# Designing a minibinder against an LprI family protein

The target was a protein of the LprI family of lysozyme inhibitors from the Rhizobium/Agrobacterium group, possibly just one domain of it.

Target sequence: MKRALPAAAGFVLLGFSLPTGAAAQQPVFNCDNPEQQQAMNYCAGVAYGRADRELNRVYRQAMAWAREQDADWQDTDEGKVGAVTALKKAQRGWIDYRDGQCDAYGFQARGGSMEPQLVADCMTDLTKKRTEELHALFEDKGR

The starting design was a helical minibinder of 72 residues.

Starting sequence: MSAEEIVELYMEIFVGKYADDVEDPDAVVDEGIEKLKEALEKRGGLSSSELLGLITPFMIQLNRELSRILVK

The two are predicted to dock like this:
Amino acid sequence: MKRALPAAAGFVLLGFSLPTGAAAQQPVFNCDNPEQQQAMNYCAGVAYGRADRELNRVYRQAMAWAREQDADWQDTDEGKVGAVTALKKAQRGWIDYRDGQCDAYGFQARGGSMEPQLVADCMTDLTKKRTEELHALFEDKGR
Amino acid sequence: MSAEEIVELYMEIFVGKYADDVEDPDAVVDEGIEKLKEALEKRGGLSSSELLGLITPFMIQLNRELSRILVK
Repeated sequence: MKRALPAAAGFVLLGFSLPTGAAAQQPVFNCDNPEQQQAMNYCAGVAYGRADRELNRVYRQAMAWAREQDADWQDTDEGKVGAVTALKKAQRGWIDYRDGQCDAYGFQARGGSMEPQLVADCMTDLTKKRTEELHALFEDKGR
Repeated sequence: MSAEEIVELYMEIFVGKYADDVEDPDAVVDEGIEKLKEALEKRGGLSSSELLGLITPFMIQLNRELSRILVK
């Protein structure tokens, strides 16, 4: 039996929090024009999360394409590396590259408050480029 | 649950022992970010800038791990 999440039951009673005054309206952070560094860092992180969600969506499509390739070639490709295996290997390597490259890129601001923004901006840029590469695997390339 | 316990729990889900058990990783990431925000706000005494400064590294790291979950 798995215990994927601890028994949050211990915190359910704390979920009956008393009203803390006028259910204080949380600060709404508008990412259209952030003007302070912590806001810029946060908004860059949000943009990265959005780019990552789009990559993950396209990766699933590329994986579906890869499975179709392996099914189409199963009788003639005995002993050869299939498309699913190759795509997983490529994606795992790319993830390591993304994380190392962007951590290194962020060092330009190491010691200052801008470092998270540089890391996140790098992550967004690489992620959008990878999404295009994955689209190219299964998009109609006929001329 | 304290902010520190939330960070530890959600990192363990994505990086540690429970990574293979994640059924809806997008929802788990969103939940973790919201739970951290709630815990920090409940603690009180934080400016908006301080709140964002604590949330941002956690948010970046959880989203970073989404891709790793999908390729396992």

The site lay mostly on target helices. It ran from a patch around F29 and Y42, past G45 and Y48, to a charged region including D52, R53, D96, D99 and D103. The binder laid its third helix along this surface, with its second helix alongside.

Nothing was tested at the bench: all structures and outcomes were computed. Each design was compared with the parent sequence, meaning the best design up to that point.

## The charged region and its edges

D21T+R64D+L66D+K72S was predicted to be severely damaging. Binder R64 had formed salt bridges with target D99 and D103, whereas the other mutated residues had made little or no contact. An aspartate facing those carboxylates would plausibly be repelled, but the design yielded no reliable complex, and the blame could not be assigned to one mutation.

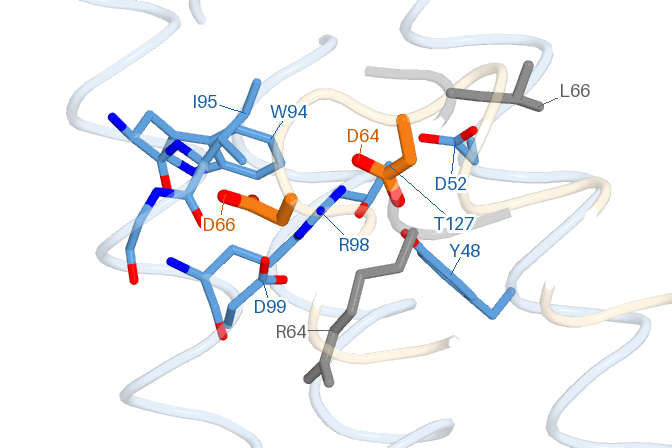
R64D and L66D overlaid on the parent pose near target D52, R98 and D99, with old side chains gray, new ones orange and target residues blue. These views use one predicted model apiece and draw its polar contacts as dashes; the text counts only contacts that most of the models share.

D26K ranked far lower than the parent sequence. On the binder's second helix, D26 had paired with target R53. The lysine still lay against R53 but formed its salt bridge with target D52, the binder shifted, and binder V71 lost a backbone hydrogen bond to target R92. The new ion pair apparently did not make up for the disturbance.

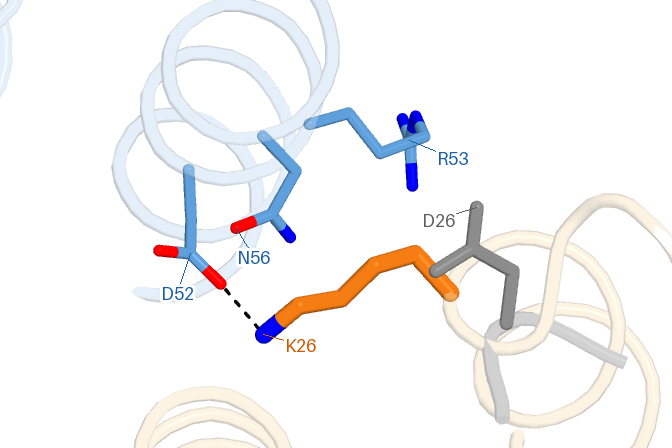
D26K beside target D52, R53 and N56.

For E41Q+L52M+S67K+V71E, the prediction was much weaker binding. In the parent sequence, binder L52 had nestled among target F29, Q38, A39 and Y42, S67 had hydrogen-bonded to target D52 and R98, and V71 had rested on target Y59, Q91, R92 and I95. Crowding at position 67 or partly burying a charge at 71 could have been costly, but no trustworthy pose emerged to settle the matter.

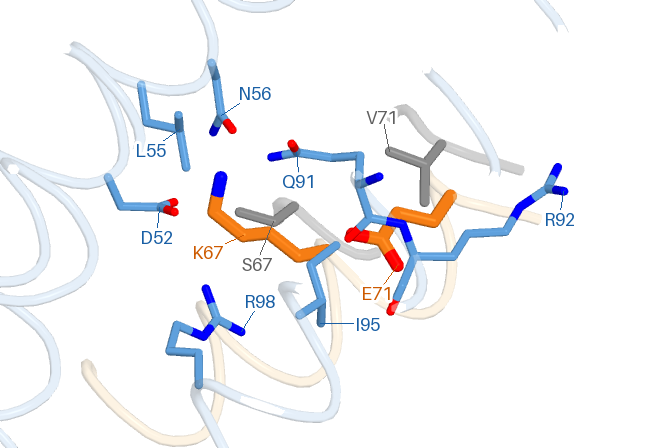
S67K and V71E overlaid on the parent pose near target D52, R92, I95 and R98.

E34R was predicted to weaken binding. Binder E34, in the second helix, had no lasting target contact. The arginine reached target Q25, but the pose moved and binder D26 lost its salt bridge to target R53, perhaps a poor exchange.

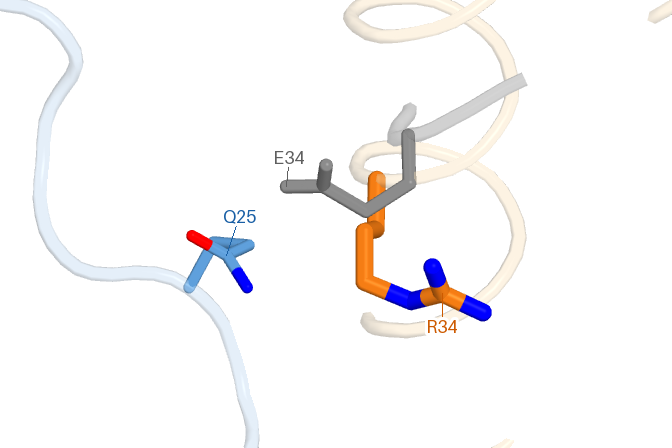
E34R next to target Q25.

L9M+R64E+L66N+V71W ranked much lower. It placed an acid where binder R64 had met target D99 and D103, and a bulky ring where binder V71 had fitted against target I95. Either might have disrupted docking, although the complex was too uncertain to show how.

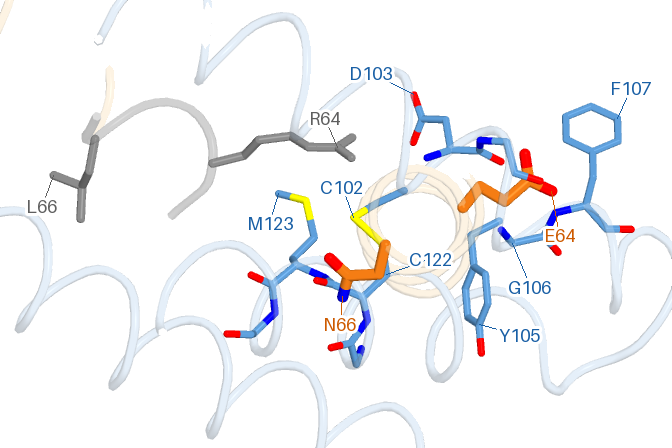
R64E and L66N overlaid on the parent pose, with target residues including C102, D103 and M123.

## Packing along the third helix

Y18E+D21W+M59S+L66D was predicted to bind far more weakly. Binder M59 had covered target Y42, G45 and V46, and the short serine reached none of them. Binder D66 hydrogen-bonded to target N56 but also sat near the like charge of target D52, while positions 18 and 21 stayed off the interface. Lost packing and repulsion were both reasonable suspects.

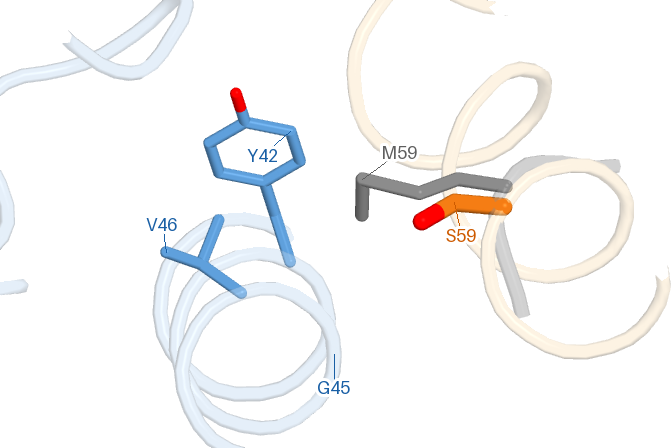
M59S opposite target Y42, G45 and V46.

With L70V, the design ranked lower. Binder L70, near the end of the third helix, had leaned on target N56, a contact the shorter valine did not keep. As the pose shifted, binder S49, L52 and M59 also lost packing further along the helix. The leucine's reach may have helped seat the whole helix.

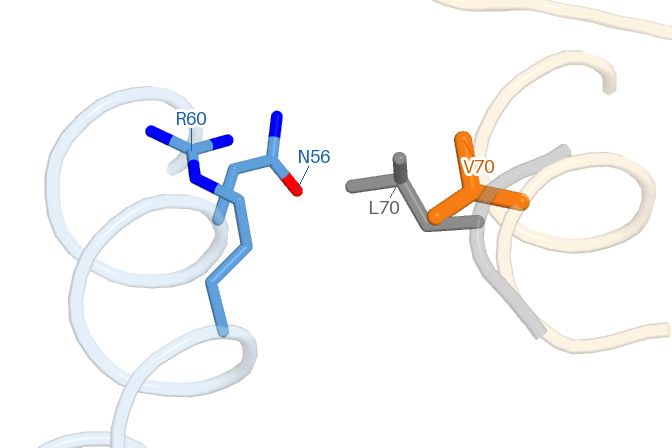
L70V near target N56 and R60.

## Around target R53 and Y42

The mutation D26T was predicted to be highly damaging. Threonine only grazed target R53, with which the aspartate had formed a salt bridge. In the shifted pose, binder D30 lost its own bridge to R53 and binder S49 left target Q38. The cost probably came from losing this wider set of interactions.

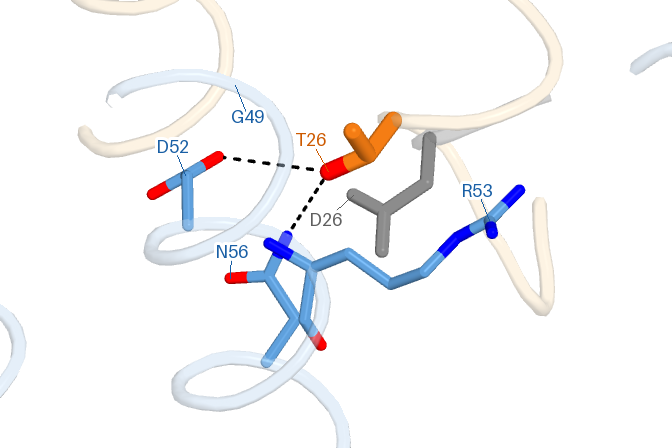
D26T near target D52 and R53, with the parent binder overlaid on the new pose.

T56I was predicted to weaken binding greatly. Both the threonine and the isoleucine lay against target N41 and Y42, midway along the interface. However, the binder moved: its L52 lost target A39, its D30 lost target R53, and its S49 traded packing on target Q38 for a backbone hydrogen bond. The larger, nonpolar side chain may have fitted poorly in this partly polar spot.

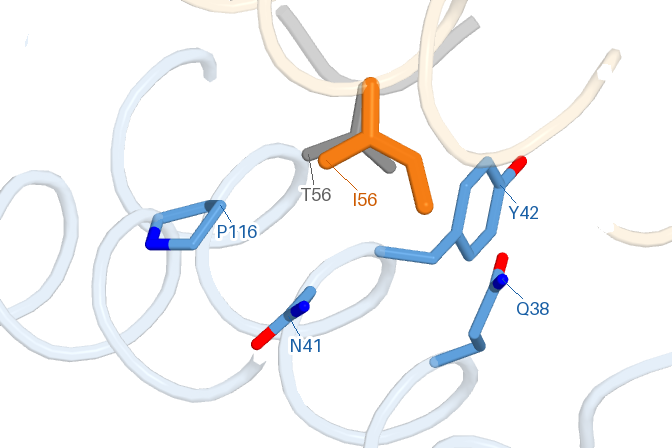
T56I beside target Q38, N41, Y42 and P116.

## The acidic patch and the first helix

R64W ranked far below the parent sequence. No dependable complex was found, and here a single mutation was responsible. Tryptophan offered bulk but no positive charge, suggesting that size could not substitute for the arginine's pairing with target D99 and D103.

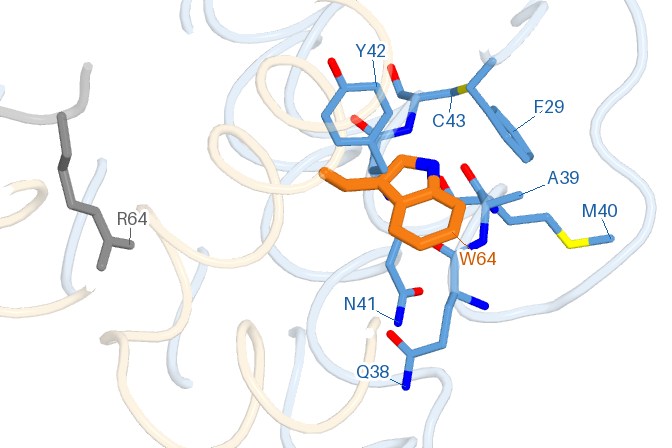
R64W overlaid on the parent pose, with target residues including F29, Q38 and Y42.

Y18S was predicted to bind more weakly. Neither residue at this first-helix position touched the target consistently, although the pose moved and binder S49 slipped off target Q38. Direct contacts did not explain the result; the tyrosine may have supported the binder's own fold.

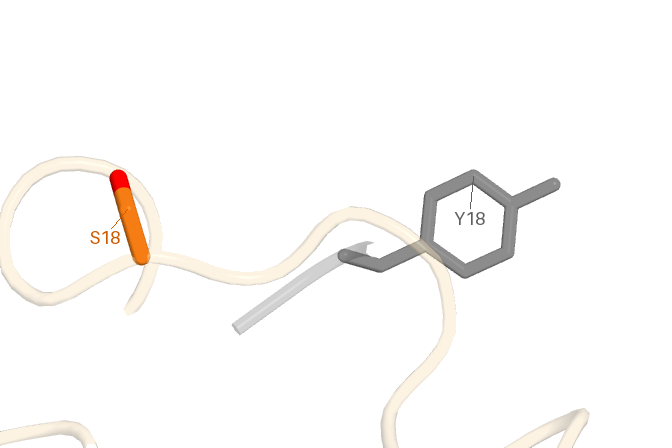
Y18S, with the parent binder overlaid on the new pose and no target residue near enough to draw.

## The surface from target Q36 to D103

E12D+E34R+S49E+N63R was predicted to be advantageous, and it became the parent sequence. Binder N63 had rested on target Y48 and hydrogen-bonded to target R53. The longer arginine lay across target Y48, G49 and D52 and formed a salt bridge with D52, despite nearing the positive R53. Binder E49 added target Q36 to the existing Q38 contact, while D12 and R34 had no steady partners.

In the adjusted pose, binder K37 and L52 reached target V28, while binder I60 left target G45 and S67 lost its hydrogen bond to target D52. Positions 49 and 63 were the likeliest sources of the gain, but neither mutation was tested alone. E34R, unfavorable by itself, was carried forward with the group.

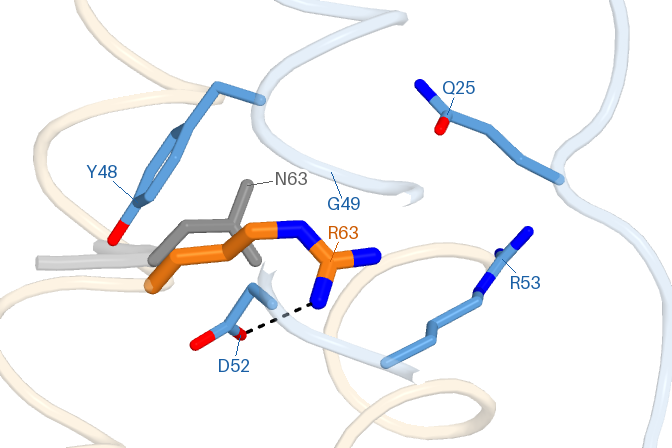
N63R among target Y48, G49, D52 and R53.

R64L was predicted to be very damaging, and it left no credible pose. Leucine might have preserved some packing against target M123, but it could not pair with target D99 or D103. Together with R64W, this pointed to a need for a long, positively charged side chain.

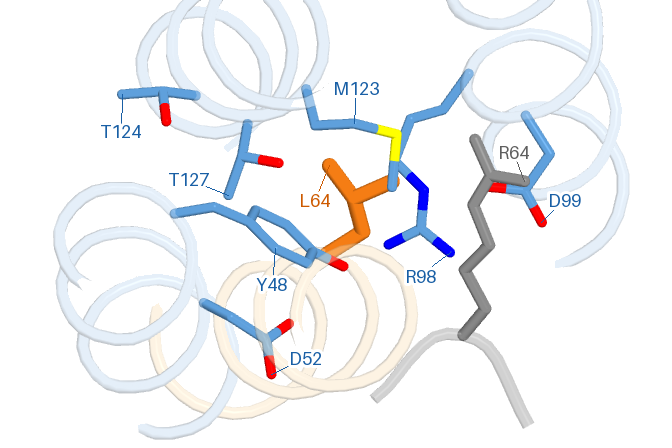
R64L overlaid on the parent pose near target R98, D99 and M123.

Y18W+V28F+E31V+R63T ranked much lower. Of these binder positions, only 63 contacted the target. Threonine still touched target Y48 and D52 but gave up the salt bridge and the contact with target G49. That loss was a plausible cause, though the other mutations could have altered the binder's fold.

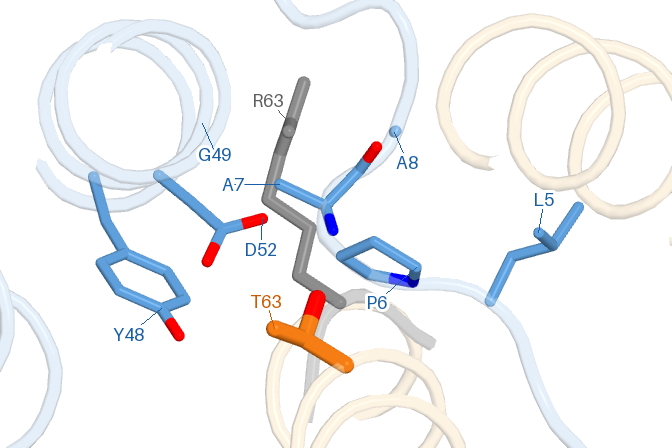
R63T with target Y48, G49 and D52, and target residues L5 to A8 also drawn.

R63D was predicted to weaken binding sharply. The aspartate hydrogen-bonded to target Y48, but it put a negative charge beside target D52, and the binder adopted a different pose. Turning attraction into repulsion probably outweighed the new bond.

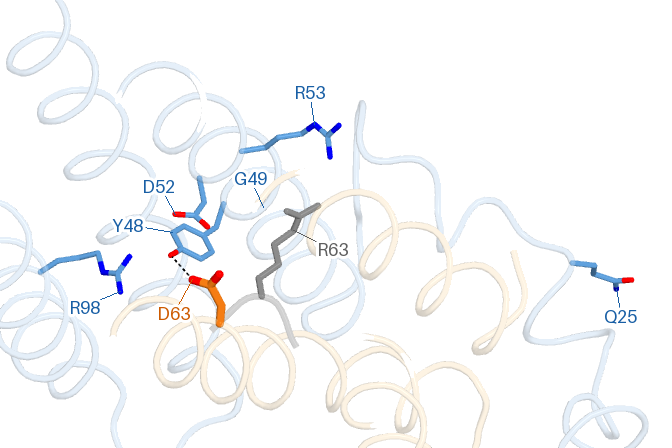
R63D near target Y48, D52, R53 and R98.

## Contacts with target D52, R53 and D96

D26S was predicted to strengthen binding, and this design took over as the parent sequence. Binder D26 had been pairing with target R53 while sitting close to the like charge of target D52. Serine kept a hydrogen bond to R53 without that repulsion, and binder L70 settled against target N56.

Removing the charge was unlikely to be the whole explanation, since threonine and lysine had fared badly here. Serine's small, unbranched shape may have let it bond to R53 without moving the binder. Those other mutations had also been made before binder R63 was present, so context may have mattered.

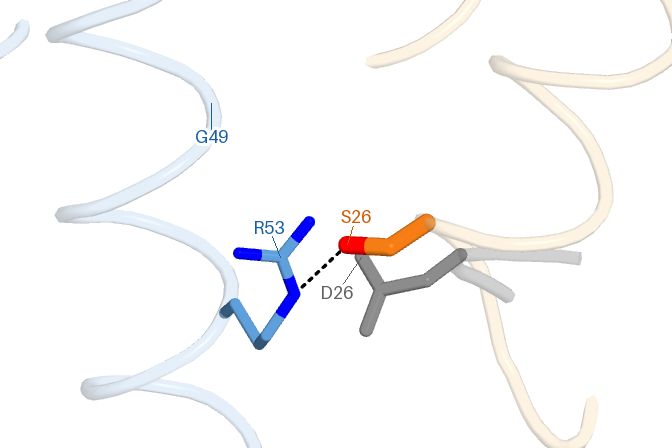
D26S beside target G49 and R53.

R63H ranked far lower than the new parent sequence. Histidine touched target Y48, G49, D52 and R53, but it offered D52 a hydrogen bond in place of a salt bridge. New contacts from binder I60 to target Y48 and from binder S67 to target D52 did not rescue the shifted complex. Because histidine is mostly uncharged at neutral pH, the result again suggested that positive charge mattered here.

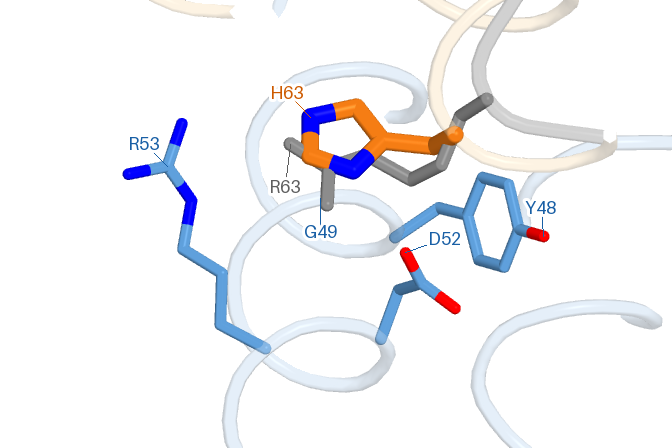
R63H among target Y48, G49, D52 and R53.

Much weaker binding was predicted for R68Y. Late in the third helix, binder R68 had lain on target I95 and formed salt bridges with target D96 and D99. Tyrosine kept the packing and hydrogen-bonded to D96, but the ion pairs vanished, and the displaced binder lost the bond from its S26 to target R53. A neutral donor seemed insufficient for this acidic surface.

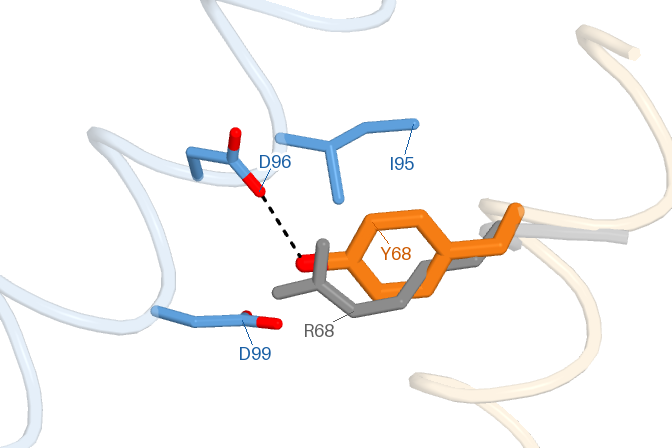
R68Y against target I95, D96 and D99.

K17E was predicted to be tolerated, ranking about level with the parent sequence, and was not kept. Neither side chain at this first-helix position held a target contact, consistent with the charge reversal mattering little. Binder K37 lost its contact with target V28 at no evident cost.

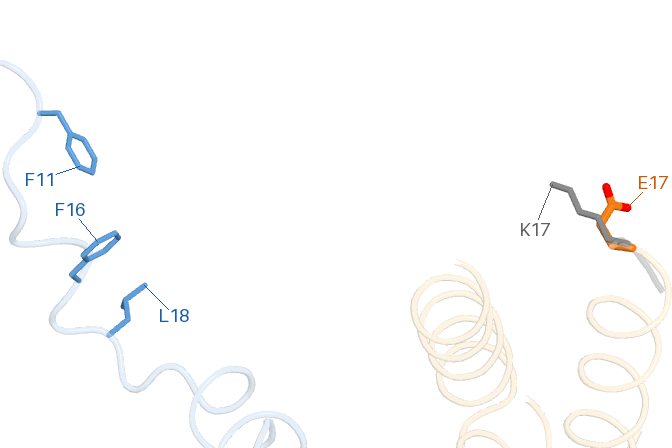
K17E with target F11, F16 and L18.

## What the target wants from a binder

The best design carried E12D+D26S+E34R+S49E+N63R. It ranked far higher than the starting design, and its interface was predicted with confidence.

Final sequence: MSAEEIVELYMDIFVGKYADDVEDPSAVVDEGIRKLKEALEKRGGLSSEELLGLITPFMIQLRRELSRILVK

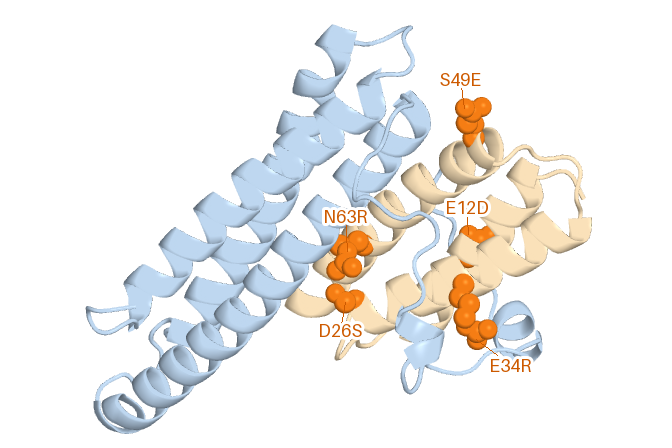
The whole final complex, with the target pale blue, the binder pale orange and side chains that differ from the start as orange spheres.

The predictions favored a helix that presented arginines to the target's acidic residues: binder R63 to target D52, binder R64 to target D99 and D103, and binder R68 to target D96 and D99. Every design that replaced one of these arginines ranked far lower. Beside target R53, they favored a small, neutral hydrogen-bonding serine at binder position 26, at least with R63 present.

The modelled interface also rested on close packing. Binder L52, I55 and M59 gathered around target Y42, binder V71 met target Y59 and I95, and binder E49 reached target Q36 and Q38, although none of these was tested individually. Single mutations favored threonine over isoleucine at binder position 56, leucine over valine at 70, and tyrosine over serine at 18, even though that residue lay off the interface.

The predictions argued against placing acids next to the target's aspartates, swapping the interface arginines for neutral side chains, and shortening the side chains that packed along the helix. A new contact was often no gain when it came with a shift that broke existing ones.